Engineer: The surface our nanobody covers is a patch of helices and loops on bacterial adenylate kinase, with both hydrophobic and charged side chains.

The target sequence is: MNLILFGPPGVGKGTQATRLKERFNLLHLSTGEALRQEVKNQTPLGLKAKAAMDKGELVSDDIVVGIVVNAIGNLSDKAGVMLDGFPRNIPQAERLDKMMSENGIHIDHVVSLEADREIILKRLSGRRFCDHCGKDYNIYFSPPKVKGECDHCDGGRLVLRADDNEKVHLDRLNVYERQTEPLKQYYANQGLLRPINGMAAVEEVFSEISKIIG

The starting nanobody, numbered sequentially rather than by an antibody scheme, is: QVQLQESGGGLVQAGGSLRLSCAASGRTSIIGIMGWFRQAPGKEREFVATVIWSTGTAVYADFVKGRFTLSRDNAKNMVYLQMNSLKPEDTAVYYCGAGDVPYPTDDESNYDYWGQGTQVTVSS

Structure prediction before any mutation:
Amino acid sequence: MNLILFGPPGVGKGTQATRLKERFNLLHLSTGEALRQEVKNQTPLGLKAKAAMDKGELVSDDIVVGIVVNAIGNLSDKAGVMLDGFPRNIPQAERLDKMMSENGIHIDHVVSLEADREIILKRLSGRRFCDHCGKDYNIYFSPPKVKGECDHCDGGRLVLRADDNEKVHLDRLNVYERQTEPLKQYYANQGLLRPINGMAAVEEVFSEISKIIG
Amino acid sequence: QVQLQESGGGLVQAGGSLRLSCAASGRTSIIGIMGWFRQAPGKEREFVATVIWSTGTAVYADFVKGRFTLSRDNAKNMVYLQMNSLKPEDTAVYYCGAGDVPYPTDDESNYDYWGQGTQVTVSS
Repeated sequence: MNLILFGPPGVGKGTQATRLKERFNLLHLSTGEALRQEVKNQTPLGLKAKAAMDKGELVSDDIVVGIVVNAIGNLSDKAGVMLDGFPRNIPQAERLDKMMSENGIHIDHVVSLEADREIILKRLSGRRFCDHCGKDYNIYFSPPKVKGECDHCDGGRLVLRADDNEKVHLDRLNVYERQTEPLKQYYANQGLLRPINGMAAVEEVFSEISKIIG
Repeated sequence: QVQLQESGGGLVQAGGSLRLSCAASGRTSIIGIMGWFRQAPGKEREFVATVIWSTGTAVYADFVKGRFTLSRDNAKNMVYLQMNSLKPEDTAVYYCGAGDVPYPTDDESNYDYWGQGTQVTVSS
């Protein structure tokens, strides 16, 4: 069983991926890790990728897609793969479909965790933590009893993480939407898209996905 | 989780030089590539140059090869784009981008994190 998992930053995609991997015995496949393994094992595609990188050249989509297809075709003790962060554009999706078909494999489901843009921005931009004990809060969804103060320790103040910036989160959402909307349509046209309400509780989201793919 | 901030843009006459900087902060350990794209008004964003973070090897678009040099400072989480022999057609907003893939690509879809952009204007 081979899945693609879509979801904007902040929707809880990583939590769902971990649970789906365990429940359905899936390989959570990263293109970066697949590439490193091909290079380490000195496969034909790994050698081509390494040669390009050593020469200061781009690594082609044909090489990257081929590495992904090899990883899917060489599973020994997994029931399939879960692709996360790949494909990233229509040309990659088309090449993936072609190469998978040539190897007698296919994508079974494209699970898309749907979320309201405004709610995702609040999830990301509302994050705070106690500067004393490190307890996490969200000023919109899990606020402290007293604004700016930690519920857990005396004198702890709620601060932003250094890497939390609303502009950065907005830019990431814009990139995600621009990249992913065409891909959703591409897979919907094939009858593979499975939209899931990503705004529900973690257990309910997992249950909904499991019903669709189980 | 990665924040990018560009600096160094401005107005320069044709034939001149500028040096763009991009600082990465946050979870910088996930960066596999970091580089530059540009966008002129009414045009699509186009690849300029990128560096493989682990090795420092830079890859360039053909139209800037020999004129632009990309370098990184791993300790400071910075990349620098030295732009020499600037032409009016280099006028654009320059965006710093970073992605977690460990291979160089000119496809903006592999860059998940972006800066705000810095304007470069080259007068004739």

Analyst: Every structure and outcome here is computed, and none comes from a binding measurement. Each variant is built on the best design so far, the incumbent, and compared with it.

Engineer: What does aspartate 107 to asparagine do in the binder's CDR3 loop?

Analyst: Asp107 hydrogen-bonds to target Asn89 and sits near the negative target Asp61. Predicted affinity is essentially unchanged, so the starting design stays. Asn107 only grazes target Asp61, Asn89 and Gln92, so relief from repulsion may be offset by the lost hydrogen bond.

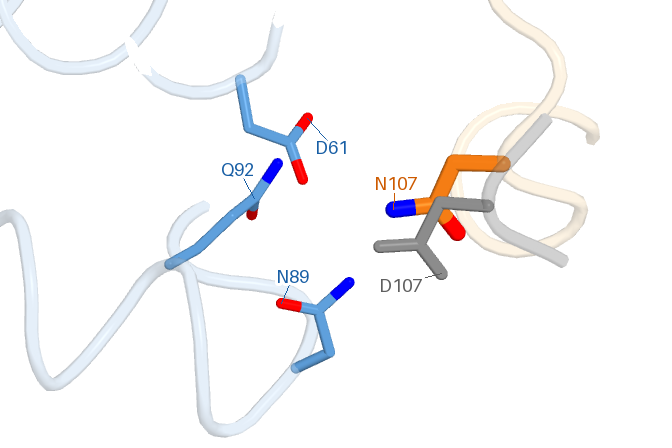
Aspartate 107 to asparagine, with the old side chain gray, the new one orange, and target Asp61, Asn89 and Gln92 blue. The close-ups each come from a single predicted structure, whose polar contacts are dashed; the text follows the consensus of the predictions, so the two can differ.

Engineer: And tyrosine 103 to tryptophan, in the same loop?

Analyst: Tyr103 rests against target Leu35, Val59 and Val64. The variant ties with the incumbent in silico and is not kept. Trp103 retains those contacts and adds target Thr31, suggesting that this hydrophobic patch accepts either aromatic side chain.

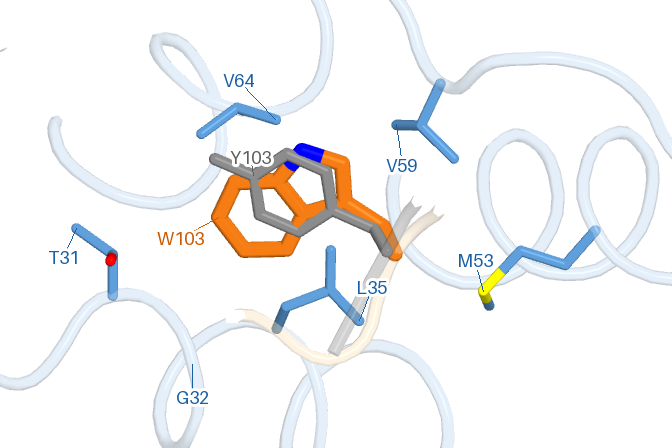
Tyrosine 103 to tryptophan, with target Thr31, Leu35, Val59 and Val64.

Engineer: What about arginine 27 to leucine in CDR1, together with valine 59 to methionine in CDR2?

Analyst: Arg27 has no stable target contact, while binder Val59 lies against target Gly56, Glu57 and Leu58. Predicted affinity decreases sharply, and no reliable binding arrangement emerges. Methionine may crowd that target loop, but the two changes cannot be separated.

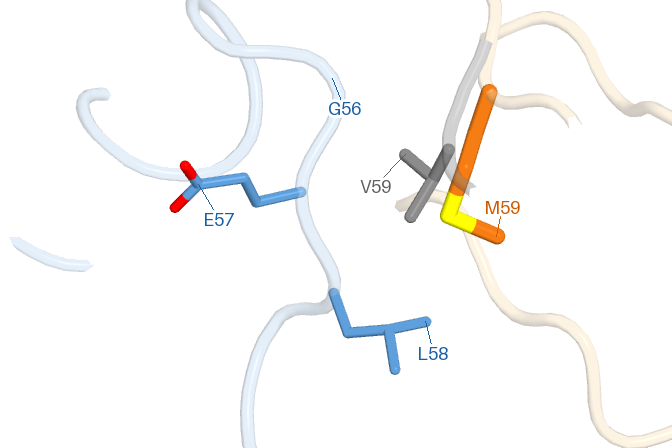
Binder valine 59 to methionine, with target Gly56, Glu57 and Leu58.

Engineer: How does serine 109 to glutamate fare in CDR3?

Analyst: Ser109 touches target Arg88 and Gln179, with a backbone hydrogen bond to the arginine. This variant badly underperforms in silico and cannot be placed with confidence. The site may need a small residue, despite the nearby positive charge.

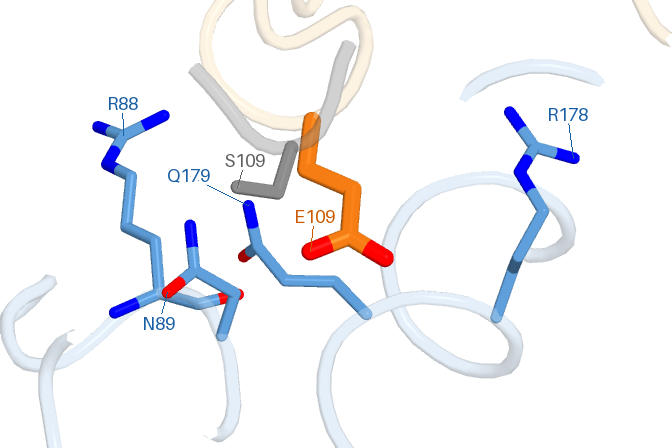
Serine 109 to glutamate, with target Arg88, Asn89, Arg178 and Gln179.

Engineer: And threonine 105 to isoleucine, also in CDR3?

Analyst: Thr105 only brushes target Leu58. Predicted affinity decreases greatly, leaving no dependable model of the complex. So slight a contact does not explain this; perhaps threonine supports the loop's shape.

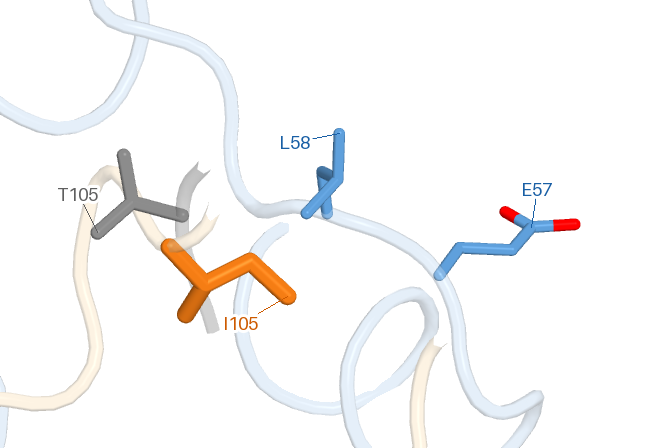
Threonine 105 to isoleucine, overlaid on the earlier pose, with target Glu57 and Leu58.

Engineer: What happens with aspartate 112 to valine, near the end of CDR3?

Analyst: Asp112 forms a salt bridge with target Arg88. Predicted affinity increases, and this variant becomes the incumbent. Val112 just reaches target Arg88 and Arg172. Elsewhere, binder Phe47 gains contact with target Leu58, and binder Asn110 a backbone hydrogen bond with target Arg88. Stripping water from a charge is costly, so the salt bridge may be worth less than these adjustments.

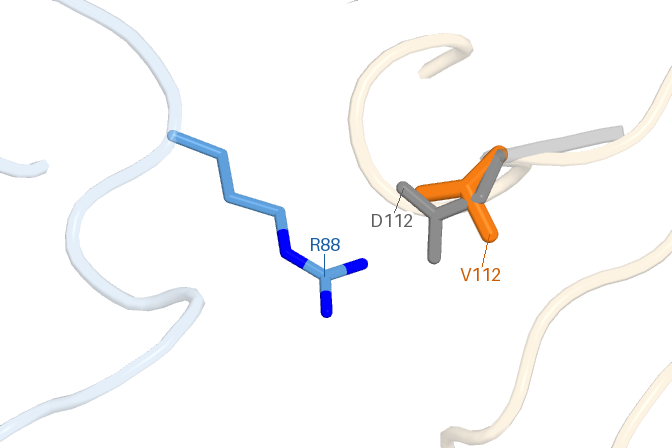
Aspartate 112 to valine, with target Arg88.

Engineer: Then valine 112 to isoleucine?

Analyst: Val112 has only those glancing contacts with the two target arginines. Isoleucine outperforms it in silico and is carried forward. Ile112 lightly touches target Arg88, Val175 and Gln179, while binder Gln1 meets target Arg172. The larger hydrophobic side chain may fit better beside the target helix, though such faint contacts are thin evidence.

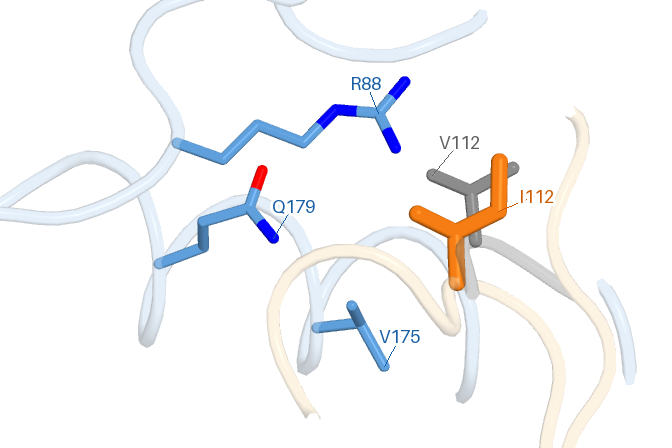
Valine 112 to isoleucine, with target Arg88, Val175 and Gln179.

Engineer: What does tyrosine 103 to aspartate do?

Analyst: Tyr103 covers target Leu35, Val59 and Val64. There is a large decrease in predicted affinity, and the binder's position becomes uncertain. A short, charged side chain probably cannot cover this nonpolar patch.

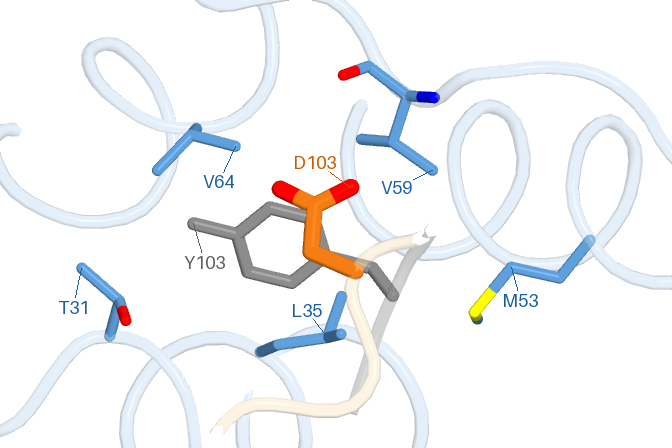
Tyrosine 103 to aspartate, overlaid on the earlier pose, with target Leu35, Val59 and Val64.

Engineer: And aspartate 106 to glutamate, in CDR3?

Analyst: Asp106 leans on target Leu58. Predicted affinity holds about level, and the incumbent stays. Glu106 keeps the same contact and charge, so the extra length seems to matter little.

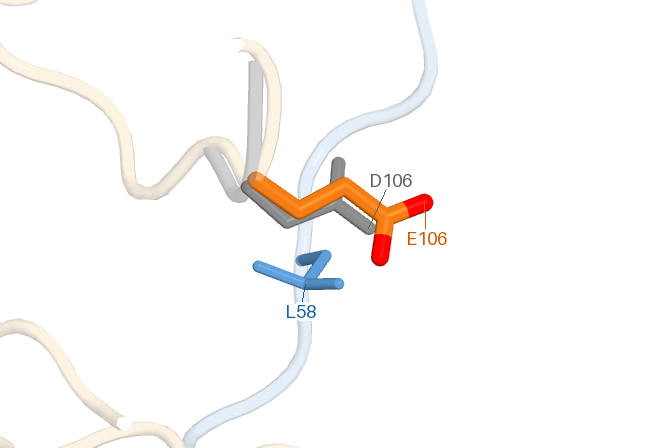
Aspartate 106 to glutamate, with target Leu58.

Engineer: How about proline 104 to glycine, nearby?

Analyst: Pro104 nestles against target Met53, Leu58 and Val59, with a backbone-to-backbone hydrogen bond to that valine. The variant underperforms by a wide margin in silico, with no trustworthy pose. Glycine removes the ring and adds flexibility, probably costing both the packing and the backbone alignment.

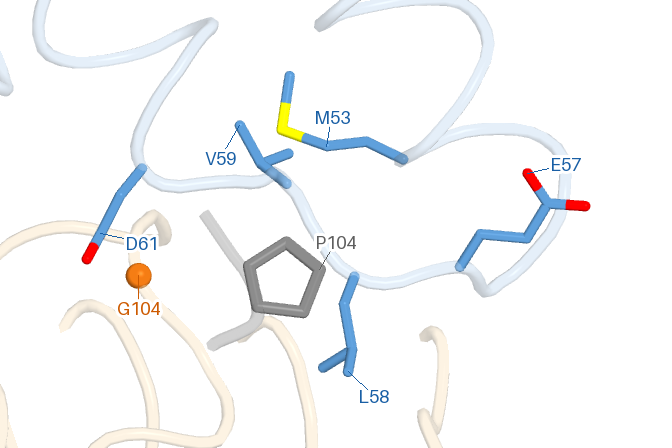
Proline 104 to glycine, overlaid on the earlier pose, with target Met53, Leu58 and Val59.

Engineer: What about tyrosine 103 to isoleucine?

Analyst: The tyrosine sits on target Leu35, Val59 and Val64. Predicted affinity decreases steeply, and the new contacts cannot be read reliably. Hydrophobic character alone appears insufficient, perhaps because a branched side chain lacks the ring's reach and flat face.

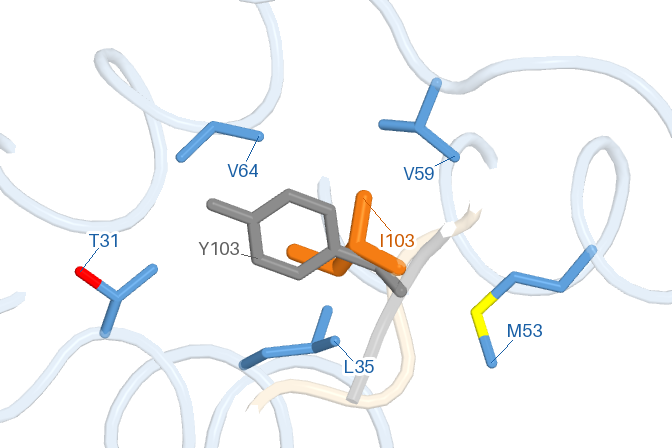
Tyrosine 103 to isoleucine, with target Leu35, Val59 and Val64.

Engineer: And aspartate 106 to leucine?

Analyst: Asp106 contacts target Leu58. The variant underperforms the incumbent in silico. Leu106 touches the same residue, so the contacts offer no explanation. Since glutamate is tolerated, the position may prefer an acidic or polar side chain.

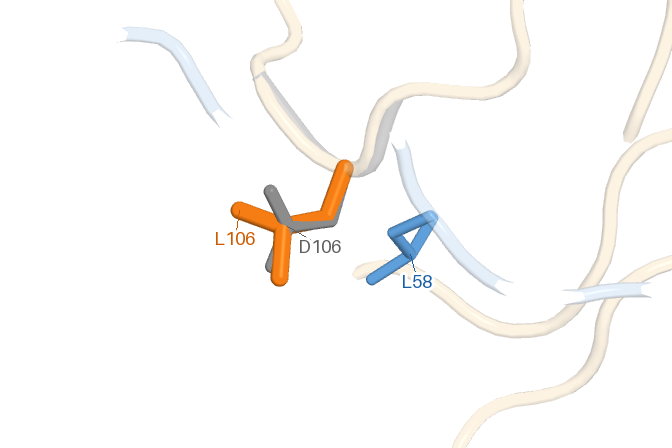
Aspartate 106 to leucine, with target Leu58.

Engineer: What comes of asparagine 110 to histidine, in CDR3?

Analyst: Asn110 skims target Arg88 and Gln92. Predicted affinity decreases. His110 does hydrogen-bond to target Gln92, but accommodating the ring may cost more than that bond returns.

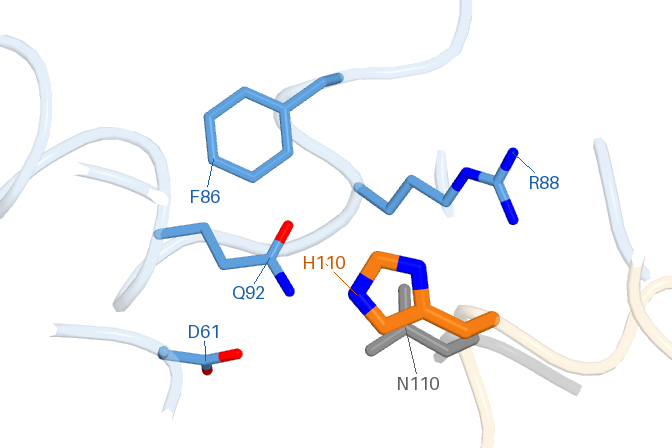
Asparagine 110 to histidine, with target Asp61, Phe86, Arg88 and Gln92.

Engineer: How does tyrosine 103 to leucine compare?

Analyst: Tyr103 again starts against target Leu35, Val59 and Val64. In silico, the variant underperforms heavily. Leu103 keeps target Leu35 and Val59 but trades Val64 for Ala49, Met53 and Ile63. The binder shifts, gaining contacts through neighbouring CDR3 residues, while its Gln1 and Gln3 lose target Asp163, Val168 and Arg172. An aromatic ring here may help orient the whole nanobody.

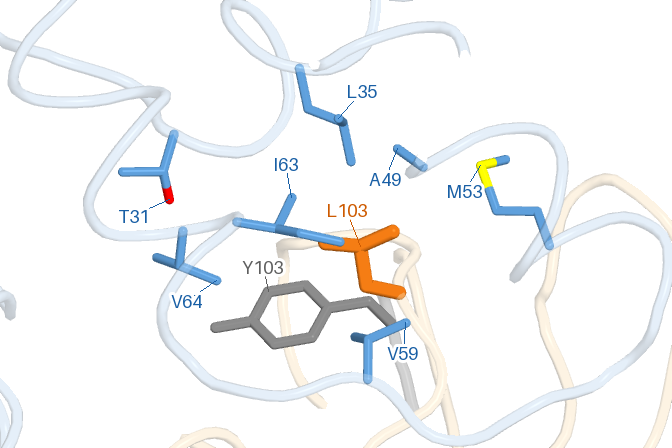
Tyrosine 103 to leucine, with target Leu35, Ala49, Met53, Val59, Ile63 and Val64.

Engineer: And binder valine 59 to glutamate?

Analyst: That valine lies along target Gly56, Glu57 and Leu58. Predicted affinity decreases drastically, and no convincing complex results. Glutamate may be too long for this spot and could also repel target Glu57.

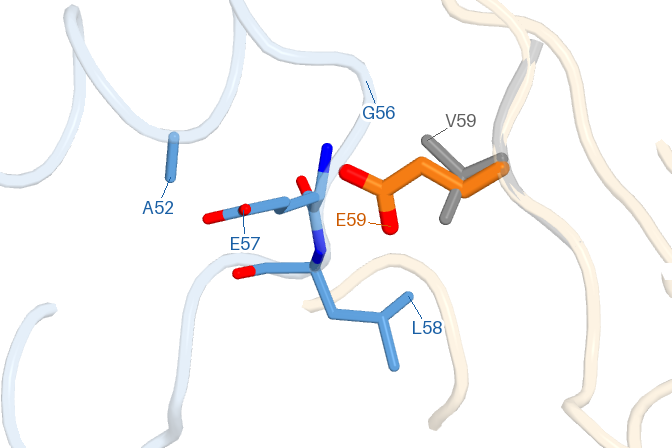
Binder valine 59 to glutamate, overlaid on the earlier pose, with target Gly56, Glu57 and Leu58.

Engineer: What about alanine 58 to threonine in CDR2, plus valine 101 to leucine in CDR3?

Analyst: Ala58 grazes target Gly56, and Val101 lightly meets target Thr31 and Arg88. The pair underperforms severely in silico, leaving the pose unresolved. Both changes add bulk, so crowding is plausible, but either could be responsible.

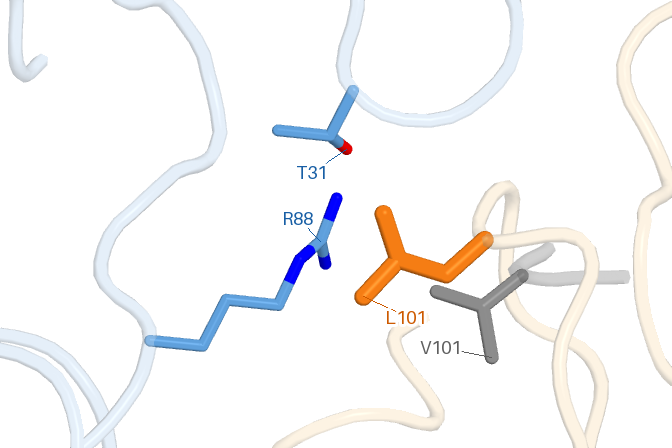
Valine 101 to leucine, with target Thr31 and Arg88.

Engineer: And binder glycine 32 to lysine in CDR1, with aspartate 107 to asparagine?

Analyst: The glycine has no consistent target contact, while Asp107 hydrogen-bonds to target Asn89 near the like-charged target Asp61. Predicted affinity increases, and both changes enter the incumbent. Asn107 hydrogen-bonds to both target residues, while Lys32 finds no steady partner. Binder Gln1 loses target Arg172, and binder Ser109 loses a hydrogen bond to target Asn89. Replacing repulsion with a hydrogen bond could help, but asparagine alone is neutral in the starting design, so neither change can take sole credit.

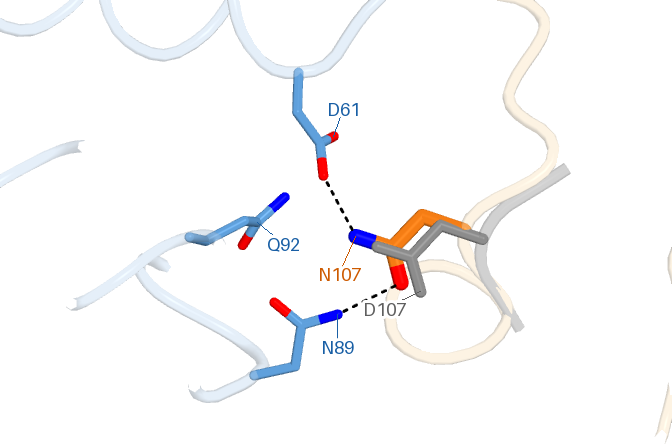
Aspartate 107 to asparagine, with target Asp61, Asn89 and Gln92.

Engineer: What about asparagine 110 to glutamate with tyrosine 113 to asparagine, both in CDR3?

Analyst: Asn110 brushes target Arg88 and Gln92, and Tyr113 lies against target Arg172. Together they decrease predicted affinity. Glu110 gains a salt bridge to target Arg88 and a hydrogen bond to Gln92, but approaches the target's negative Asp61. Asn113 scarcely reaches target Arg172, and binder Tyr103 gains a hydrogen bond to target Thr31. Repulsion, lost packing or both may outweigh the new bonds.

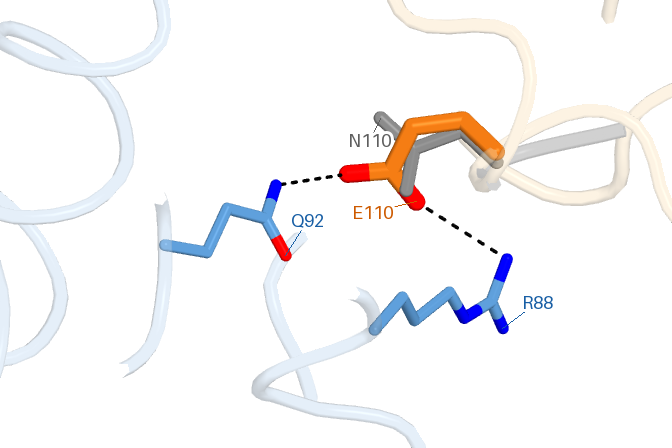
Asparagine 110 to glutamate, with target Arg88 and Gln92.

Engineer: Which design is best overall?

Analyst: The one carrying glycine 32 to lysine, aspartate 107 to asparagine and aspartate 112 to isoleucine. It far outperforms the start in silico, although confidence in its predicted interface is only moderate.

Its sequence is: QVQLQESGGGLVQAGGSLRLSCAASGRTSIIKIMGWFRQAPGKEREFVATVIWSTGTAVYADFVKGRFTLSRDNAKNMVYLQMNSLKPEDTAVYYCGAGDVPYPTDNESNYIYWGQGTQVTVSS

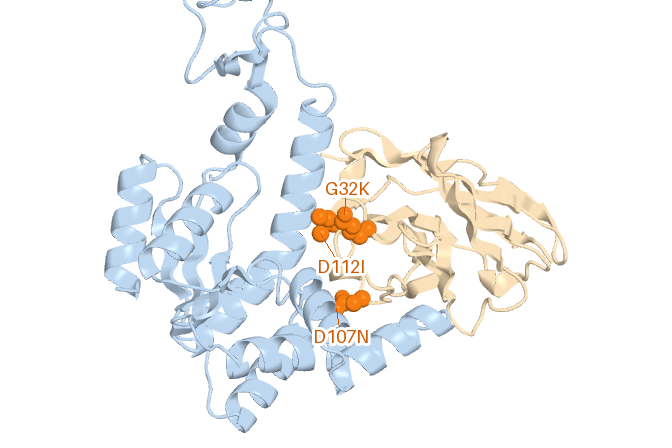
The whole final complex, with the target pale blue, the binder pale orange, and side chains that differ from the start as orange spheres.

Engineer: So what does this target want from a binder?

Analyst: The predictions favor an aromatic residue at binder position 103, covering target Leu35, Val59 and Val64, followed by Pro104, which packs against target Met53 and Leu58 and pairs with the backbone of target Val59. They also favor keeping the binder's compact Val59 against the target's Gly56 to Leu58 loop, along with binder Thr105 and an acidic residue at 106.

Around target Arg88, they favor a small serine at binder position 109, asparagine at 110 and a hydrophobic residue at 112, with isoleucine ahead of valine. In the best design, binder Asp100 supplies a salt bridge to that arginine, and binder Tyr113 rests on target Arg172. Neutral Asn107 beside target Asp61 is favored in combination with binder Lys32.

The predictions argue against nonaromatic residues at binder position 103, glycine at 104, isoleucine at 105, leucine at 106, histidine at 110, and glutamate at 59 or 109. An added hydrogen bond or salt bridge does not by itself mean higher predicted affinity.